Student: The target is a DUF4384 domain-containing protein from Deinococcales, possibly just one domain of it.

Target sequence: MNKALLLTALSLGLSACTVSVRPGVTVVSAAQANLIQNFQPSRGEGSSYFVGESVSFRFSSRTAGYLTLVSLDPNGRGNVLQQNIYVPAGTTVLPRPSDRVTFDLTPPRGLQRVRAIFTTVRPTTQIVFSGQYDRGGWNTYTDSYVQGYGPEQRDVYETFFYIR

Starting minibinder: QEFDFDALFERFGLDDVDAELTHITEYQLDEDDPDDIIIDYGFEIRGLGGSDDIEYVDFGFRYDADEDRFYFDYYDLYSNDTSIWPRER

This is the structural model for those sequences.
């Protein structure tokens, strides 16, 4: 008999479980130019998707620039969905038809936080996640990606959805 | 409330694996219903089918407000520890 299975029945990991089901906050972007607007999943912010479905995102941008699309899993894993891709001014849907990919949803289920990170100039670096992040650490890391750019050249916009 | 994970592991044919609880996640399925709650227990497992590979199993439990109890709702067995990723189609 594997004793590890019985130990979990006591919920001793309660001190290790700090995940909020509803983050409850719109992340206040440090960017001041409001370069991207209405960033959200195709079904709307806070919508639900089943495991095995695909998600897309829509946003409008005031100017052409470069977008990085990242997410944070319920268990603290970061994902890079798009990295430094060129986007024109106007409305963009991600993934683009030319990308020939879908954003597929798999376990773990729960809240998925997503950030669009936008610059007007091509970044010279890439975001790479490793290990696990709490929300604060993930926010700080993703914000730092654009801190080398003037406030009129950058924007960060957050949305969310649920996988069920 | 206590959950019988040994029984669940046996039920799904996982009784010979080494398991470590790695995550407990609580979330709502409807933000307007505070009683619509899932608690998800995530395990890292080794030895499935004699393999050295690491895999993951999650057991989800749904709250029943009438009985004030959680009941088993779902089981997910998977090899990737990410929940969204681009797949070429």
């Amino acid at each position: 008999m594997n004793k590890a299975l019985l130990l979990t029945a006591l919920s001793l990991g309660l001190s290790a479980c700090t995940v909020s089901v509803r983050p409850g906050v719109t992340v206040v972007s440090a960017a001041q130019a409001n370069l991207i607007q209405n960033f959200q999943p195709s079904r709307g912010e806070g919508s639900s998707y089943f495991v095995g479905e695909s998600v897309s995102f829509r946003f409008s941008s005031r100017t052409a620039g470069y977008l990085t699309l990242v997410s944070l899993d319920p268990n603290g894993r970061g994902n890079v969905l798009q990295q430094n891709i060129y986007v024109p001014a106007g409305t963009t849907v991600l993934p683009r038809p030319s990308d020939r990919v879908t954003f597929d949803l798999t376990p773990p289920r729960g809240l998925q936080r997503v950030r669009a990170i936008f610059t007007t100039v091509r970044p010279t670096t890439q975001i790479v996640f490793s290990g696990q992040y709490d929300r604060g650490g993930w926010n700080t890391y993703t914000d730092s990606y654009v801190q080398g750019y003037g406030p009129e050249q950058r924007d960060v916009y957050e949305t969310f959805f649920y996988i069920r | 409330q206590e959950f019988d994970f040994d029984a669940l592991f046996e039920r799904f044919g996982l009784d010979d694996v080494d398991a470590e609880l790695t995550h407990i996640t609580e979330y709502q399925l409807d933000e307007d219903d505070p009683d619509d709650i899932i608690i998800d227990y995530g395990f890292e497992i080794r030895g499935l089918g004699g393999s050295d590979d690491i895999e993951y199993v999650d057991f989800g439990f749904r709250y029943d407000a009438d009985e004030d109890r959680f009941y088993f709702d779902y089981y997910d067995l998977y090899s990737n520890d990410t929940s969204i990723w681009p797949r070429e189609r």

All structures and binding effects here are predicted by computation, not measured in experiments.

What happens with E55Y/T82Q in the binder?

Tutor: The calculation is indifferent to it. Binder position 55, in a strand, has no lasting target contact as either Glu or Tyr. In a binder loop, Thr82 makes a backbone hydrogen bond to target Thr106, which Gln82 loses as the pose shifts. That bond appears dispensable here. The starting design remains the incumbent.

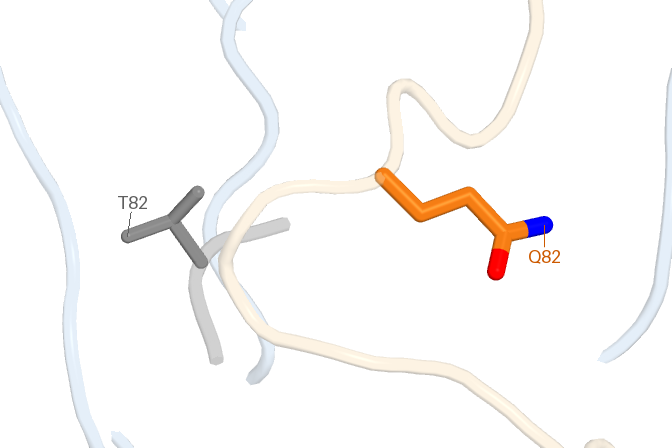
T82Q is shown with the old side chain gray and the new one orange; target residues, blue in these close-ups, are too distant to appear. Here and below, any dashes link polar atoms that lie close in one sampled model; a bond that most other predictions lack is treated as absent in the text.

Student: How does E26V/E88M fare?

Tutor: It is strongly disfavored by the calculation, and no reliable complex emerges. Both binder residues sit in strands: Glu26 has no stable target contact, and Glu88 only grazes target Arg100 and Val101. Such sparse contacts don't explain the drop, and neither mutation can be singled out.

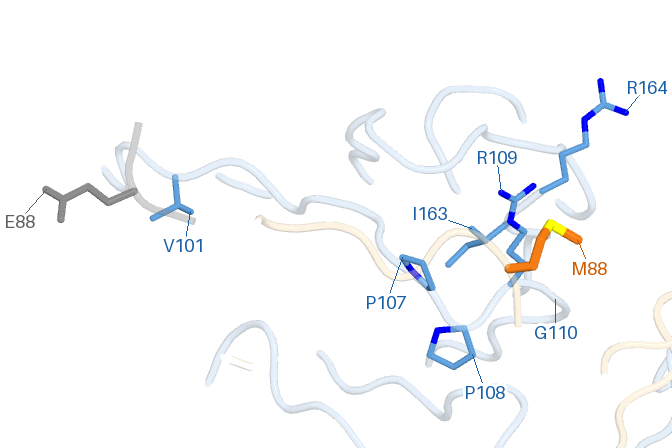
E88M is shown with target residues including Val101, Pro107 and Arg109.

Student: What about D81E/E88R?

Tutor: This mutant ties with the incumbent. Binder Asp81, in a loop, forms a salt bridge with target Arg77, whereas the longer Glu81 merely brushes Arg77 and Asp73. Binder position 88 stays peripheral despite its reversed charge. The pose shifts, and a new hydrogen bond from binder Asn80 to target Thr106 may compensate for the lost bridge.

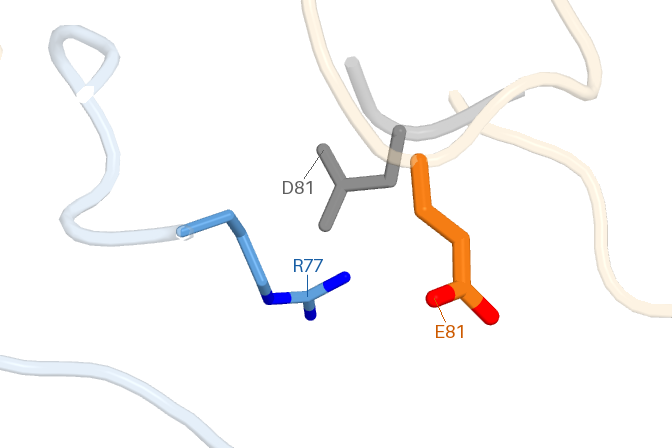
D81E is shown with target Arg77.

Student: And F9M/L29I/D58N?

Tutor: It comes out level too. Binder position 9, in a helix, stays clear of the target. Loop residue Leu29 rests against target Arg164, while Ile29 makes a backbone hydrogen bond to it. Strand position 58 only skims target Pro108 before and after. Binder Tyr27 loses contact with target Arg109, with no evident net cost.

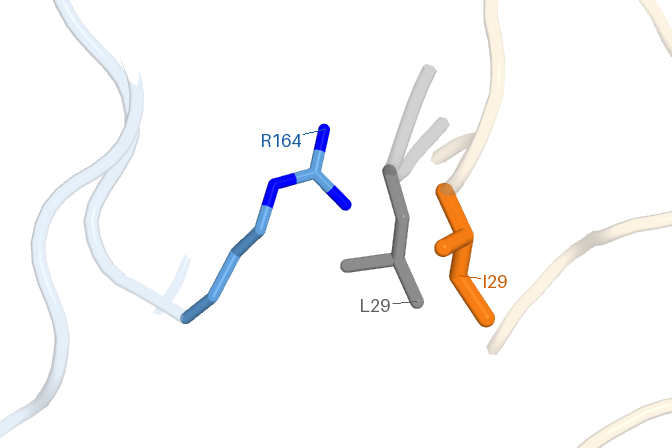
L29I is shown with target Arg164.

Student: What does D76E do?

Tutor: The calculation strongly disfavors it. Binder Asp76, in a strand, lies against target Pro107 and forms a salt bridge with Arg109. With Glu76, the placement of the binder becomes uncertain. Since the charge is unchanged, the likely problem is geometry: an extra methylene may carry the carboxylate beyond its best position.

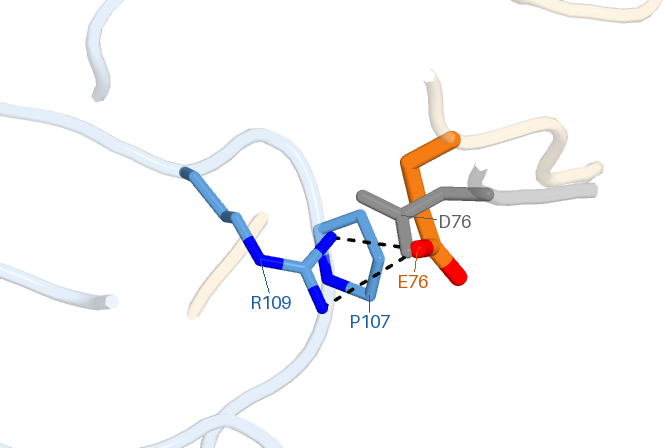
D76E is shown with target Pro107 and Arg109.

Student: How about R87W?

Tutor: That is heavily disfavored, leaving no dependable pose. Binder Arg87 sits in a strand that pairs with a target strand. Its backbone hydrogen-bonds to target Thr102, and its side chain forms a salt bridge with Asp104. Tryptophan could in principle keep the backbone pairing, so I suspect the missing positive charge, perhaps along with the ring's bulk.

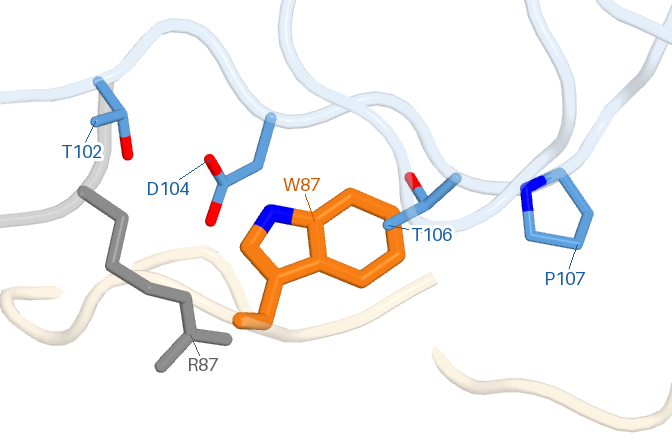
R87W is shown with target Thr102, Asp104, Thr106 and Pro107.

Student: What comes of D81Q?

Tutor: The calculation has no preference. Binder Gln81 still leans on target Arg77 but cannot form a salt bridge, suggesting that charge is optional here. Elsewhere, binder Arg62 comes close to the like-charged target Arg164.

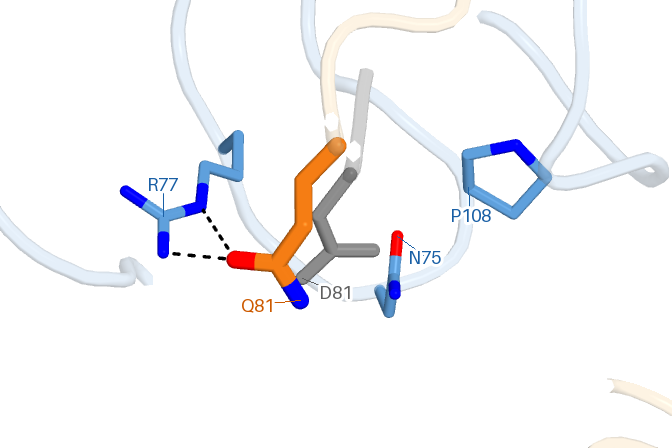
D81Q is shown with target Asn75, Arg77 and Pro108.

Student: What about D6N/E31D/R87E?

Tutor: The mutant is sharply disfavored by the calculation and has no trustworthy pose. In the incumbent, helix residue Asp6 touches target Leu5, while loop residue Glu31 has no steady partner. R87E would replace the attraction to target Asp104 with repulsion. That makes it the leading suspect, although it isn't tested alone.

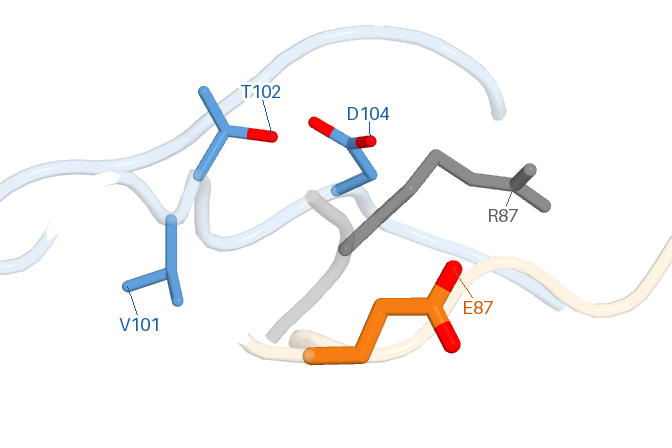
R87E is shown with target Val101, Thr102 and Asp104.

Student: And E26I/Y27M?

Tutor: Neither favored nor disfavored. In this binder strand, position 26 still has no regular target contact, and Met27 covers target Arg109 and Gly110 as Tyr27 does. A flexible nonpolar chain can apparently stand in for the ring.

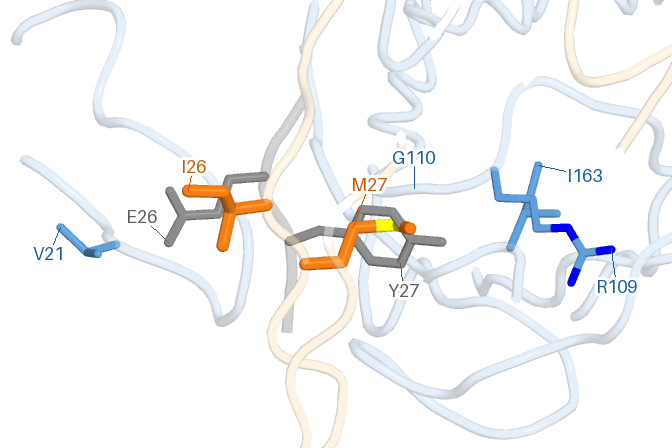
Y27M and E26I are shown with target Val21, Arg109, Gly110 and Ile163.

Student: How does D76F do?

Tutor: It is disfavored by a wide margin, with no convincing complex. A phenyl ring at binder position 76 might suit target Pro107, but it cannot reproduce the salt bridge to Arg109. Taken with D76E, this suggests the site needs both aspartate's charge and its short reach.

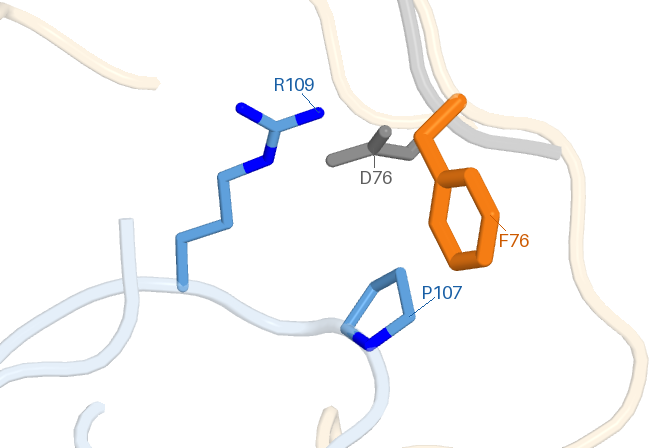
D76F is shown with target Pro107 and Arg109.

Student: What is the effect of E26P?

Tutor: The calculation treats it as neutral. Neither Glu nor Pro at binder position 26 engages the target. Proline lacks a backbone NH and often disrupts strands, so this position seems unusually permissive.

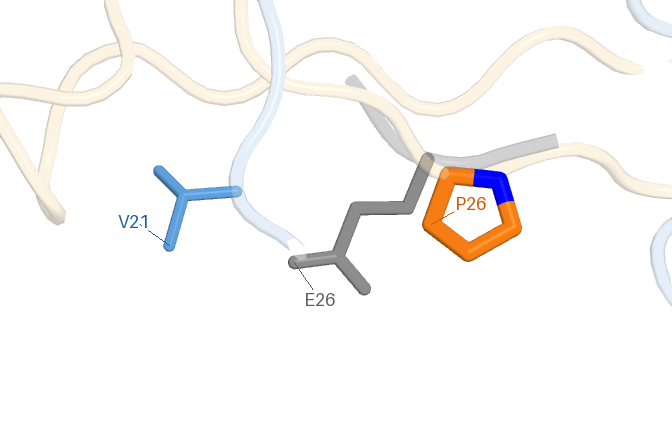
E26P is shown with target Val21.

Student: And Y78I?

Tutor: Strongly disfavored by the calculation. Binder Tyr78, in the same strand as Asp76, lies against target Pro107 and Pro108; with Ile78, no pose is predicted with confidence. Aromatic faces stack well on proline rings, and a shorter, branched chain probably cannot supply that surface.

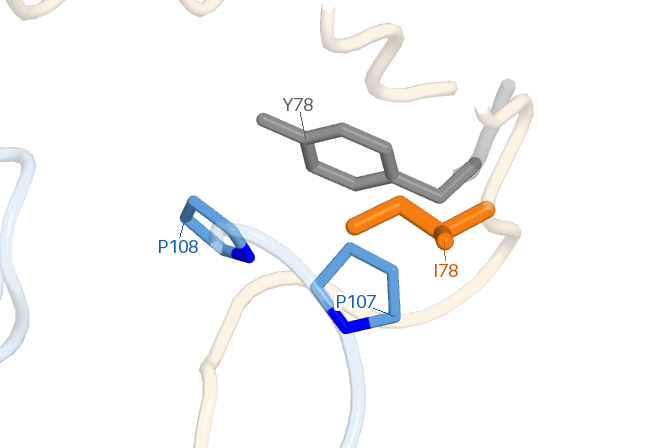
Y78I is shown with target Pro107 and Pro108.

Student: What happens with D81E/I84L/P86F?

Tutor: The calculation disfavors it heavily, and the binding arrangement becomes unreliable. In the incumbent's pairing strand, Ile84 nestles against target Leu81, Phe103, Leu105, Gln112 and Phe161, while Pro86 meets Leu81, Val101 and Phe103. D81E was tolerated earlier alongside E88R, so suspicion falls on the other mutations. Both are hydrophobic, but altered branching or a larger ring may fit this patch poorly.

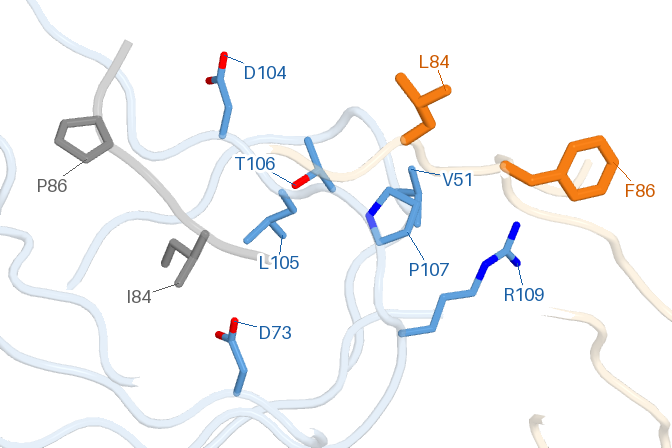
I84L and P86F are shown with target residues including Asp104, Leu105 and Thr106.

Student: What about H23F/D36F?

Tutor: It is strongly favored by the calculation and becomes the incumbent. Binder His23, in a strand, hydrogen-bonds to target Gln132 and the Asn75 backbone. Phe23 gives up those bonds but stays against Asn75 and reaches Pro108, plausibly a good partner for a nonpolar ring. Loop position 36 has no persistent target contact either way.

Binder Asp81 also gains a backbone hydrogen bond to target Arg77. Binder Ser83 and Trp85 settle against target Asp73 and Asp104, respectively, though Ser83 loses its bond to Gln112. Phe23 offers the more direct explanation, but the mutations aren't separated.

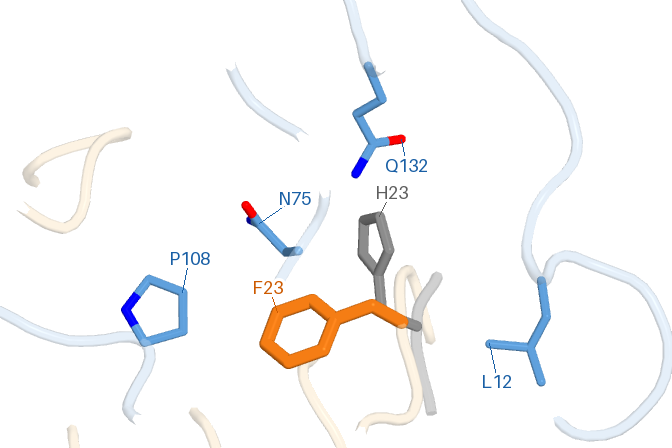
H23F is shown with target Leu12, Asn75, Pro108 and Gln132.

Student: How does E20L/L29I/R87A compare with that incumbent?

Tutor: It is severely disfavored, with no credible pose. Binder Glu20, in a strand, has no steady target contact, and L29I was tolerated in an earlier combination. Ala87 cannot form the salt bridge to target Asp104. The cause isn't isolated, but losing that bridge would fit the results with Trp and Glu too.

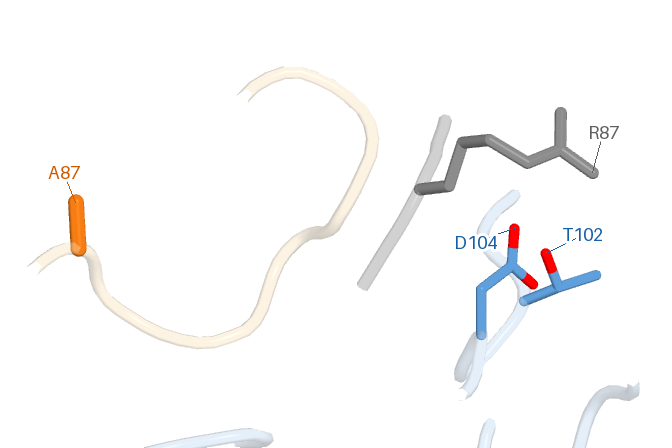
R87A is shown with target Thr102 and Asp104.

Student: And D40N?

Tutor: The calculation favors it, so it joins H23F/D36F in the incumbent. Binder Asp40, in a strand, is only marginally in contact with target Arg109, and Asn40 has no lasting contact. Elsewhere, binder Tyr27 gains target Tyr162, Asp81 moves its backbone hydrogen bond from target Arg77 to Asn75, and Trp85 loses its packing against target Asp104. The benefit may be indirect, since the local contacts don't account for it.

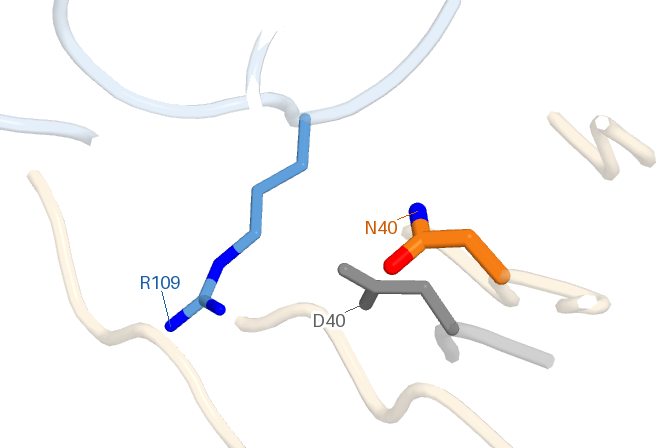
D40N is shown with target Arg109.

Student: What does D58F bring?

Tutor: A draw, so the incumbent stays. Binder Asp58 skims target Pro108 and Arg109, whereas Phe58 sits against Pro107 and Pro108. Binder Asn40 and Tyr78 gain contacts with target Arg109 and Thr106, respectively. However, Tyr78 loses target Pro108, Tyr27 loses Tyr162, and Leu29 loses Arg164. The gains and losses seem to cancel.

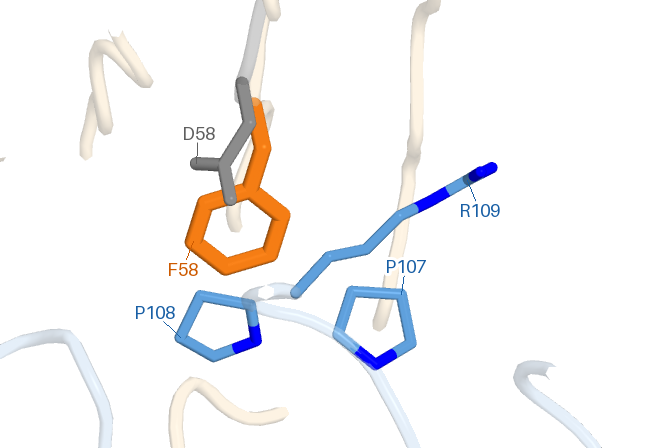
D58F is shown with target Pro107, Pro108 and Arg109.

Student: What about D15G/Q28R/L29P?

Tutor: This mutant is favored by the calculation and takes over as incumbent. All the mutations lie in binder loops, with position 15 staying off the target. Gln28 hardly reaches target Tyr162, but Arg28 makes a backbone hydrogen bond to it. Pro29 retains Leu29's contacts with target Tyr162 and Arg164. Binder Phe36 now meets Arg164 too, while Ile84 loses contact with target Asn79. Proline may steady the loop against the target's C-terminal strand, though no mutation can take sole credit.

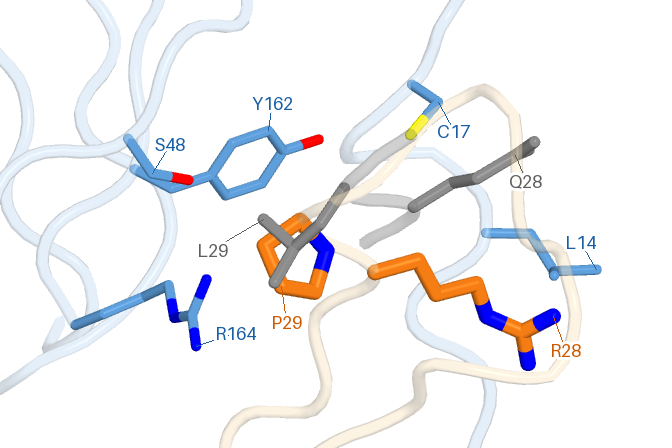
L29P and Q28R are shown with target residues including Ser48, Tyr162 and Arg164.

Student: Which design is best overall, and what does this target want?

Tutor: The best carries D15G/H23F/Q28R/L29P/D36F/D40N. It is strongly favored over the start, with a confidently predicted interface.

Final sequence: QEFDFDALFERFGLGDVDAELTFITEYRPDEDDPDFIIINYGFEIRGLGGSDDIEYVDFGFRYDADEDRFYFDYYDLYSNDTSIWPRER

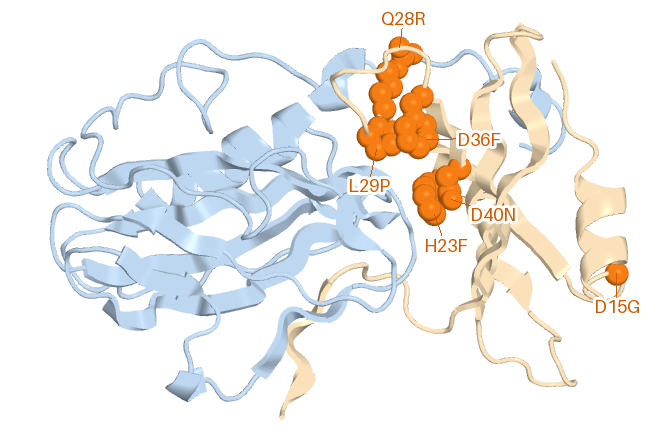
The final complex shows the target in pale blue, the binder in pale orange and the mutated side chains as orange spheres.

Tutor: The predictions favor a binder whose Ser83, Trp85, Arg87 and Arg89 pair through their backbones with target Thr106, Asp104, Thr102 and Arg100. Along that stretch, they favor keeping Ile84 and Pro86 on the hydrophobic patch around target Phe103, and a positive Arg87 opposite target Asp104.

At the target's Pro107–Arg109 loop, they favor the binder's short, acidic Asp76 and aromatic Tyr78, with Phe23 nearby as part of a favored pair. Neutral Asn is preferred to Asp at binder position 40. Binder Tyr27, Arg28, Pro29 and Phe36 extend the modelled interface to target Tyr162 and Arg164, while binder positions 58 and 81 allow some variation.

The changes to avoid, by these predictions, are lengthening Asp76 or making it aromatic, swapping the ring of Tyr78 for a branched chain, removing the positive charge at 87, and reshaping Ile84 and Pro86 together.